# Antibody variants against a Flavobacteriaceae PepSY-like protein

The target is a putative beta-lactamase-inhibitor-like PepSY-like domain-containing protein from Flavobacteriaceae.

Target sequence: MKKVILSTCIALFSLGLVAQTNTTNLPSKAQDFIKQNFASLSVSEVKENSNWKIWEDDKYEVTLSNGIELDFNENGEIIEIDSKNNEAISLSVLPTNISSYLKENYPDAQVIGWEKQKNEQEVELADGTELEFDELGKFRRID

Starting antibody Fv, numbered sequentially along each chain: VH: QVQLVQSGAEVKKPGASVKVSCKAFGYNFLLYRVHWVRQAPGQGLEWVGWIHFYTGITNYAQKFQGRVTMTRDTSISTAYMELSRLRSDDTAVYYCARSKVLLRALGIWGQGTMVTVSS VL: DIQMTQSPSSVSASVGDRVTIACRASESIDEKLNWYQQRPGKAPQLLIRAADDLKSGVPSRFSGSGSGTDFTLTINSLQPEDFATYYCQQSYTRRYTFGGGTKLEIK

Predicted structure:
């Protein structure tokens, strides 16, 4: 079975015992991101992934009152924004180069997802269009 | 923790259809692709297709176009693959697997469903 | 579709050996090449994504390299649990394709 010792950071192995509207378990960077970009919304759920998957980087999953999900890495950096119920993700919360590209080339598009990795970023539109950008937000291709 | 749990083994006659399910536990799958990969006994891995779990948009390997249908039920976090007009060479273990849009690798796999097609 | 060719199809080696497995794409796939390990009777497991990016928890004796059309998986100092079949797979296009596999057997 999993090791019994769950350090304070390894309190990450404790499944879902956290108060659902309490954001104090999030790194300060994640709390700041939510405050700066989603001030008009409340946090409805915070999940701390106590069993880190060896193939995924998301540590903290935050659900907002409008159904948007935010995934943060261990350091509190935003790595994914997803719409659960087809709620549009505001362009203002995306990296500036990406939001500018979308305003110019997809002015009527509904964004339902954004994800960031080491060397690339991707935007998903409600019509199934997937746009790839480099790590700096420069457009690469349509998938 | 995320797990993909597949339906049980199936035995079918040639000409029939089979529908395999893949249920996700642990996370919301709305912006993931669920892939199906099969492996005939003693053979390598063969990609069958994917379905985007939220949008329902599909993409199939050319070999299976016209015989495979992938669907999903978002309310129960379950994806399905139906293969019709079965032949004996469709005998294989059928895996579901998950990718993110950027992490196109198949990071999480189901346990596999053996489908046997024999007279 | 992009064809993926693995070589060798099988290799015999001893614990402690270094093994290199090759994968070639029929056209450039940039770095979008993934490696999987499959033990007998088990589902495949992802080892490496994007040619050289080891998944967290994968032992450091595994490494990947390459871009374009030519890729390699290297296993340094083989351990007993490494005797399995290895597959490369391109994810550059929406229609994924796998290599034929390389079976690594104990000598």

All structures and binding effects described here are computed predictions, not laboratory observations.

## The CDR3 loops and CDR-H1

True or false: compared with the starting design, VH Lys100→Arg, VH Val101→Asn and VL Arg49→Tyr together change binding very little?

True; predicted binding is about the same. VH Arg100 keeps the lysine's salt bridges to target Glu80 and Glu115 and adds packing against Trp55. VH position 101 stays in light contact, while VL Tyr49 makes no lasting contact and VL Arg94 leaves target Asp143. The start remains the parent, the best design so far, on which the next is built.

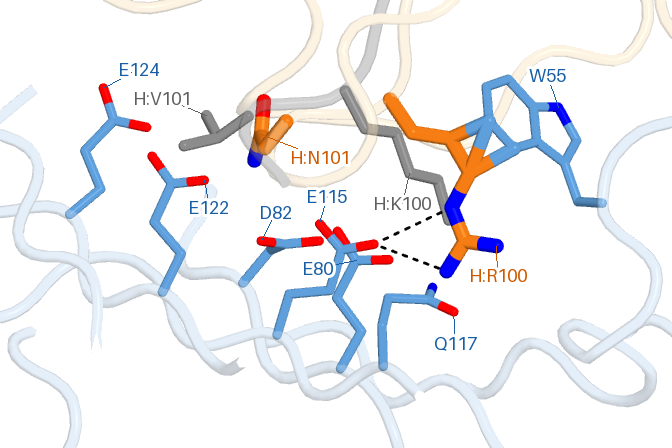
VH Lys100→Arg and Val101→Asn near target Trp55, Glu80 and Glu115, with old side chains gray, new ones orange and target residues blue. These views use one predicted model apiece and draw its polar contacts as dashes; a bond that most other predictions lack is treated as absent in the text.

Is it correct to say that the design with VH Gly26→Asn and VH Leu103→Val outperforms the parent?

No; predicted performance is on par, and the parent stays. VH position 26 has no stable hold on the target either way, and the shorter valine still rests against target Gln117, as leucine does.

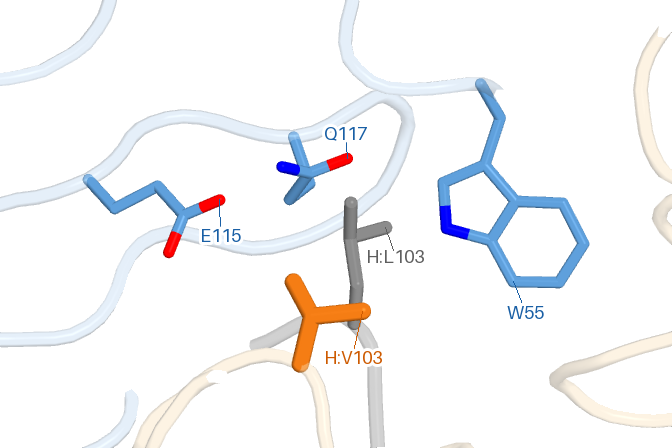
VH Leu103→Val beside target Trp55, Glu115 and Gln117.

Can you tell me whether VH Leu30→Phe with VL Arg94→Ala damages the interface?

Yes, binding is predicted to suffer, and neither is kept. In the parent, VH Leu30 grazes target Lys84 and VL Arg94 lies against target Asp143. This design cannot be placed reliably on the target, so contacts cannot show whether the added bulk or the lost arginine matters more.

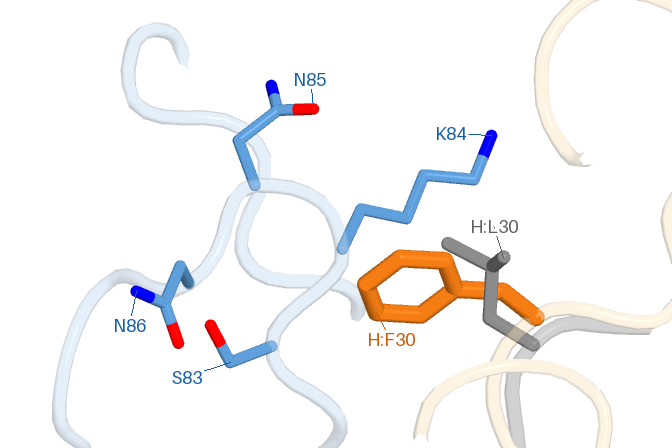
VH Leu30→Phe near target Ser83, Lys84, Asn85 and Asn86.

## VH and the acidic strands

What happens to binding if we go with VH Leu31→Lys?

It is predicted to improve. Leucine only packs against target Asp82, whereas lysine keeps that packing and adds salt bridges to target Glu69 and Asp71. A long side chain with a positive tip appears to suit this acidic cluster better than plain hydrocarbon. This design becomes the parent.

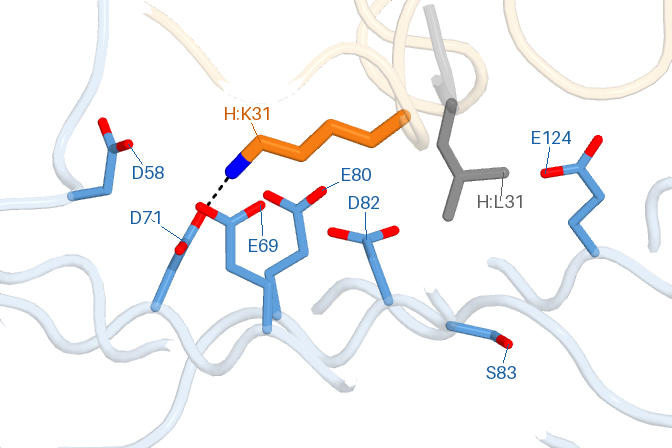
VH Leu31→Lys among target Glu69, Asp71 and Asp82.

True or false: combining VH Arg33→Gln, VH Phe53→Pro and VH Leu102→Phe changes binding very little?

False; modelled binding improves. VH Gln33 gives up a salt bridge to target Glu130, but VH Phe102 extends the leucine's packing on target Glu115 and Glu122 to Val123 and Glu124. VH position 53 makes no lasting contact, though its neighbor VH Tyr54 now meets target Ile112. Broader packing may outweigh the lost charge pair, but no substitution can be credited alone. All three pass into the new parent.

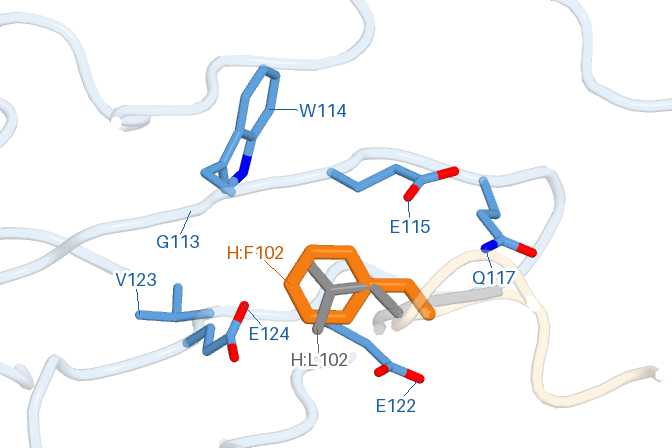
VH Leu102→Phe with target Glu115, Glu122, Val123 and Glu124.

## CDR-H2 and the VL loops

Is it correct to say that the VH Tyr54→Ala design outperforms the parent?

No; it is predicted to underperform and is set aside. The tyrosine lies against target Lys84 and Ile112 and hydrogen-bonds to the backbone of Asn86. Alanine does none of this, which probably explains the decline. Elsewhere, VH Lys31 gains a salt bridge to target Asp58, while VH Arg104 loses one to target Glu122.

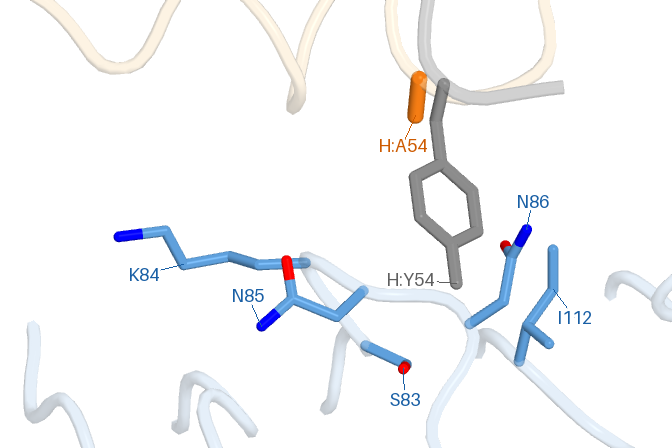
VH Tyr54→Ala beside target Lys84, Asn86 and Ile112.

Can you tell me whether VH Tyr54→Trp with VL Tyr92→Leu damages the interface?

Yes, predicted binding suffers greatly, so the parent stands. VH Trp54 rests on target Ser83, Lys84 and Asn85 but loses the Ile112 contact and the Asn86 hydrogen bond, and VH Leu30 comes off target Lys84. VL Leu92 only brushes target Arg141, where tyrosine provides packing and a backbone hydrogen bond. A new salt bridge from VL Asp30 to that arginine apparently cannot compensate. Either substitution could carry most of the cost.

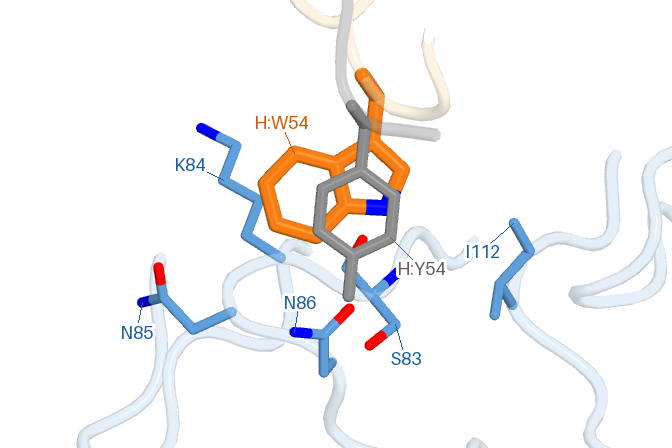
VH Tyr54→Trp near target Ser83, Lys84, Asn85 and Ile112.

What happens if we pair VH Tyr54→Trp with VL Asp53→Trp?

Computed binding gets much weaker, and the pair is dropped. No dependable model of the complex emerges. VL Asp53 has no stable contact in the parent, so suspicion falls on replacing the well-engaged VH Tyr54, although a bulky new VL residue could do harm of its own.

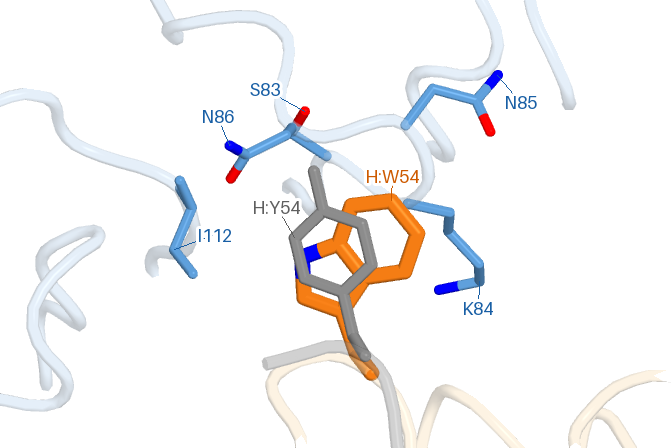
VH Tyr54→Trp with target Lys84, Asn86 and Ile112.

True or false: VH Tyr54→Ala, VH Arg98→Asp and VL Tyr92→Gly together change binding very little?

False; predicted binding deteriorates sharply, and the parent is retained. The bound arrangement is uncertain, but the design removes the rings that meet target Lys84, Ile112 and Arg141, and reverses a positive charge near target Glu56. The drop exceeds that for VH Tyr54→Ala alone, suggesting that one or both of the other substitutions add to it.

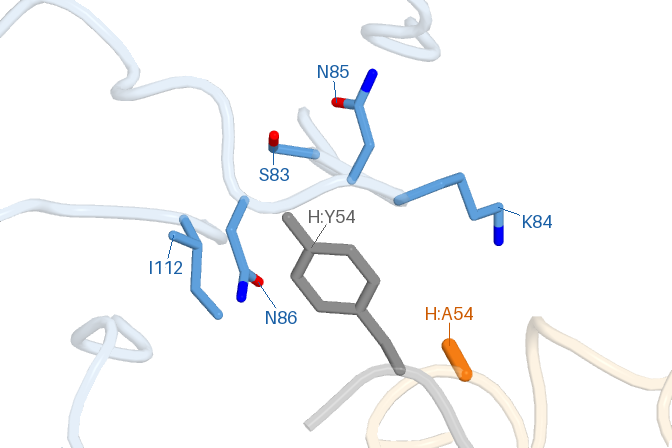
VH Tyr54→Ala near target Lys84, Asn85, Asn86 and Ile112.

## CDR-H3 and the adjoining VL surface

Is it correct to say that the design with VH Lys100→Arg, VH Val101→Ser and VL Arg94→Lys outperforms the parent?

No; it underperforms in the prediction and is not kept. VH Arg100 still pairs with target Glu80 and Glu115, trading Asp58 for Glu56 and Asp71, but loses the lysine's packing on Glu115. VH Ser101 gives up a faint contact with target Glu130, and VL Lys94 lacks the arginine's hydrogen bond to the target Gly128 backbone. Any of these losses may contribute, even though every charge is preserved.

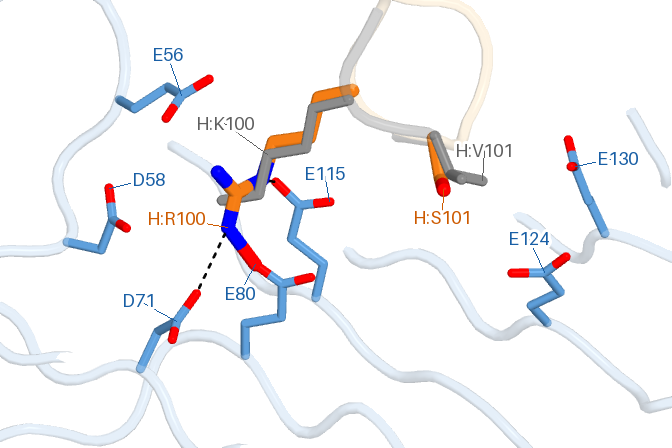
VH Lys100→Arg and Val101→Ser among target Glu56, Asp71, Glu80, Glu115 and Glu124.

Can you tell me whether VH Leu103→Ile with VL Lys32→Thr damages the interface?

Yes, binding is expected to suffer badly, and the parent stays. The design has no trustworthy bound structure. In the parent, VH Leu103 makes no lasting contact, while VL Lys32 bridges target Glu120 and Glu132. Short, neutral threonine cannot form those salt bridges, making it the likelier cause.

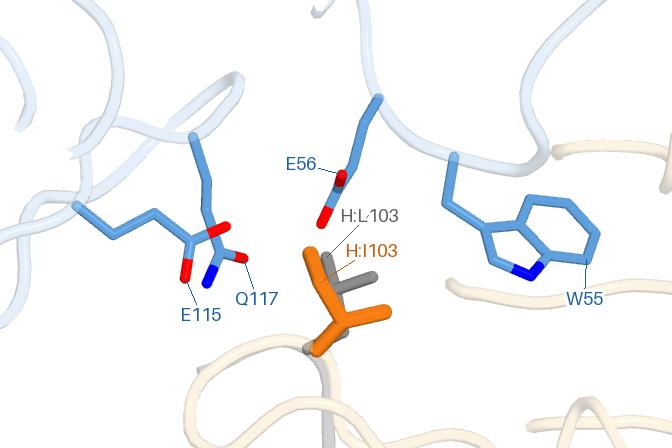
VH Leu103→Ile near target Trp55, Glu56, Glu115 and Gln117.

What happens if we go with VH Ile57→Val, VH Arg104→Asn and VL Leu54→Tyr?

Very little; predicted binding is roughly unchanged, and none is carried forward. VH Val57 skims target Asp127 and Gly128 just as isoleucine does. VH Asn104 forfeits the salt bridge to target Glu122, while VL Tyr54 grazes target Trp55 and VL Arg49 gains a hydrogen bond to that tryptophan's backbone. The bridge seems either dispensable or offset by these gains.

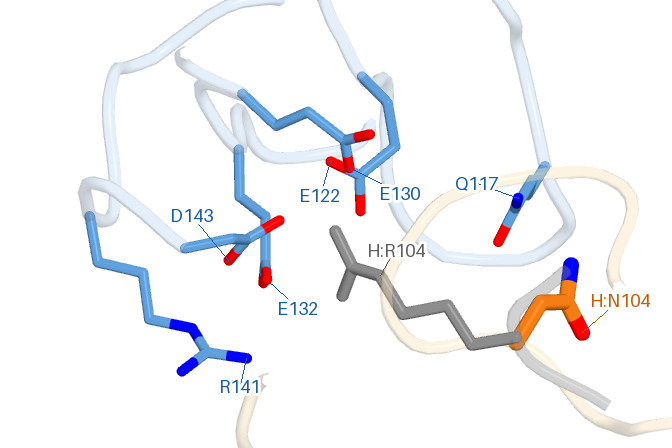
VH Arg104→Asn with target Gln117, Glu122, Glu130 and Asp143.

True or false: compared with the parent, VH Arg98→Met changes binding very little?

True; modelled binding holds level, and the parent is unchanged. The arginine only brushes target Glu56. Methionine settles against target Trp52, as does VH Tyr32, and VH Ile57 meets target Asp127. However, VH Lys31 now sits near target Lys53, and repulsion between them may cancel the added packing.

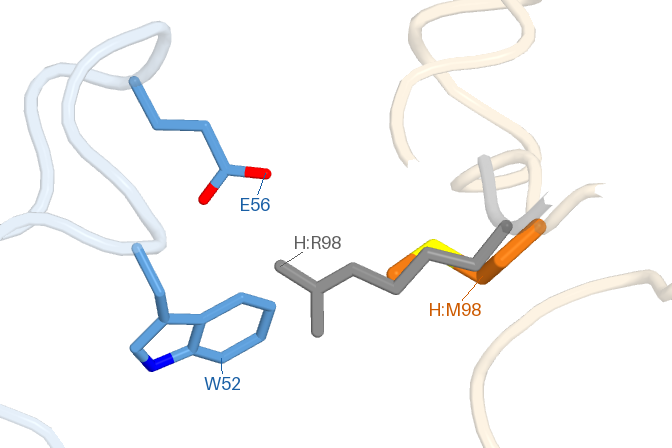
VH Arg98→Met beside target Trp52 and Glu56.

Is it correct to say that the design with VH Lys100→Arg, VH Leu103→Ser and VL Arg49→Tyr outperforms the parent?

No; it is predicted to underperform by a wide margin and is discarded. VH Arg100 keeps target Glu80 and Glu115 but loses Asp58, VH Ser103 just reaches target Gln117, and VL Tyr49 has no stable contact. Farther away, VH Lys31 swaps target Glu69 for Asp58, VH His52 loses its hydrogen bond to target Glu124, and VH Tyr54 shifts its bond from the target Asn86 backbone to that of Lys84. Since VH Arg100 and VL Tyr49 are tolerated in the first design, the serine may be unsettling the loop, though the parent also differs.

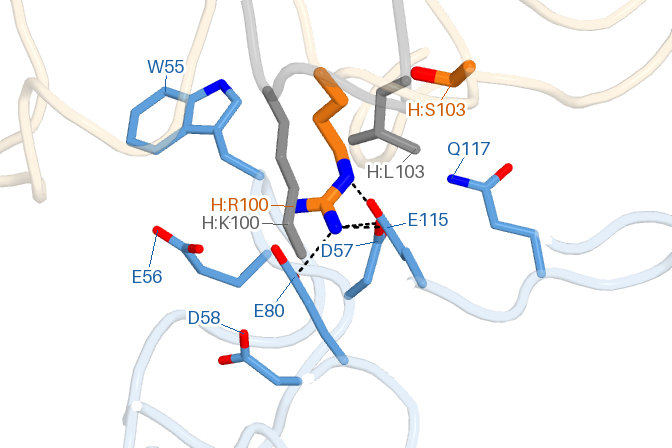
VH Lys100→Arg and Leu103→Ser near target Asp58, Glu80, Glu115 and Gln117.

Can you tell me whether VH Phe102→Met with VL Tyr96→Leu damages the interface?

No, it is predicted to benefit binding greatly, and both are kept. VH Met102 retains packing on target Glu115 and Glu122 and exchanges Val123 and Glu124 for Gln117, Glu120 and Gln121. Its flexible chain may follow these strands better than a rigid ring. VL position 96 has no lasting target contact before or after, but could influence how the loops sit, so the credit cannot be divided. VL Arg94 also gains a salt bridge to target Glu130, while VH Arg104 loses its bridge to target Glu122.

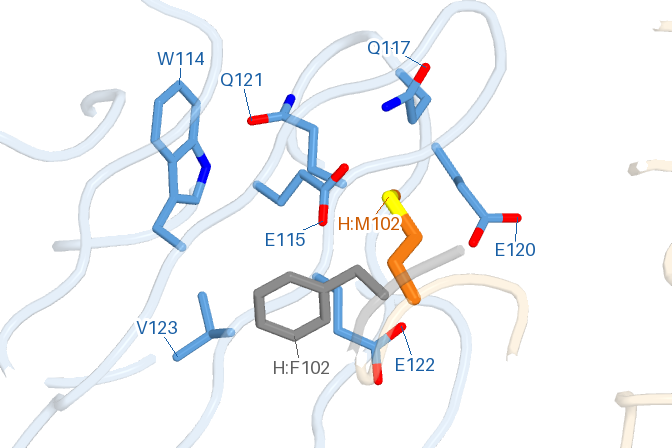
VH Phe102→Met with target Glu115, Gln117, Glu120, Gln121 and Glu122.

## The whole interface

This last design is the best overall, with far better predicted binding than the start. It carries VH Leu31→Lys, VH Arg33→Gln, VH Phe53→Pro, VH Leu102→Met and VL Tyr96→Leu.

Final sequence: VH: QVQLVQSGAEVKKPGASVKVSCKAFGYNFLKYQVHWVRQAPGQGLEWVGWIHPYTGITNYAQKFQGRVTMTRDTSISTAYMELSRLRSDDTAVYYCARSKVMLRALGIWGQGTMVTVSS VL: DIQMTQSPSSVSASVGDRVTIACRASESIDEKLNWYQQRPGKAPQLLIRAADDLKSGVPSRFSGSGSGTDFTLTINSLQPEDFATYYCQQSYTRRLTFGGGTKLEIK

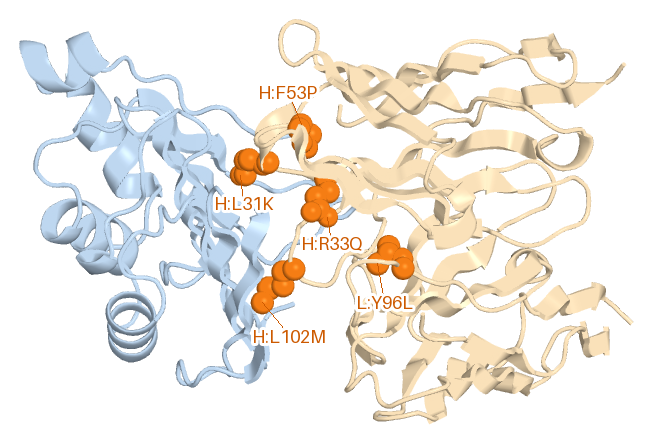
The final complex, with the target pale blue, the binder pale orange and side chains that differ from the start as orange spheres.

What does this target want from a binder?

The predictions favor long, positive side chains aimed at its acidic clusters. VH Lys31, the only gain traced to a single substitution, meets target Glu69, Asp71 and Asp82. VH Lys100 pairs with target Glu80 and Glu115, and VL Lys32 with target Glu120 and Glu132. VL Arg94 combines a salt bridge to target Glu130 with hydrogen bonds to the target backbone.

They also favor close packing and specific hydrogen bonds: methionine at VH 102 along the strands, accompanied by VL Leu96; histidine at VH 52 facing target Glu124; tyrosine at VH 54 against target Lys84, Asn86 and Ile112; and tyrosine at VL 92 against target Arg141.

They disfavor designs that shrink or enlarge VH Tyr54 or replace VL Lys32, VL Tyr92 or VL Arg94, although only VH Tyr54→Ala is tested alone. Not every charge pair is essential, since designs lacking VH Arg33 or VH Arg104 can fare well, and arginine in place of VH Lys100 brings no predicted gain in any combination tried.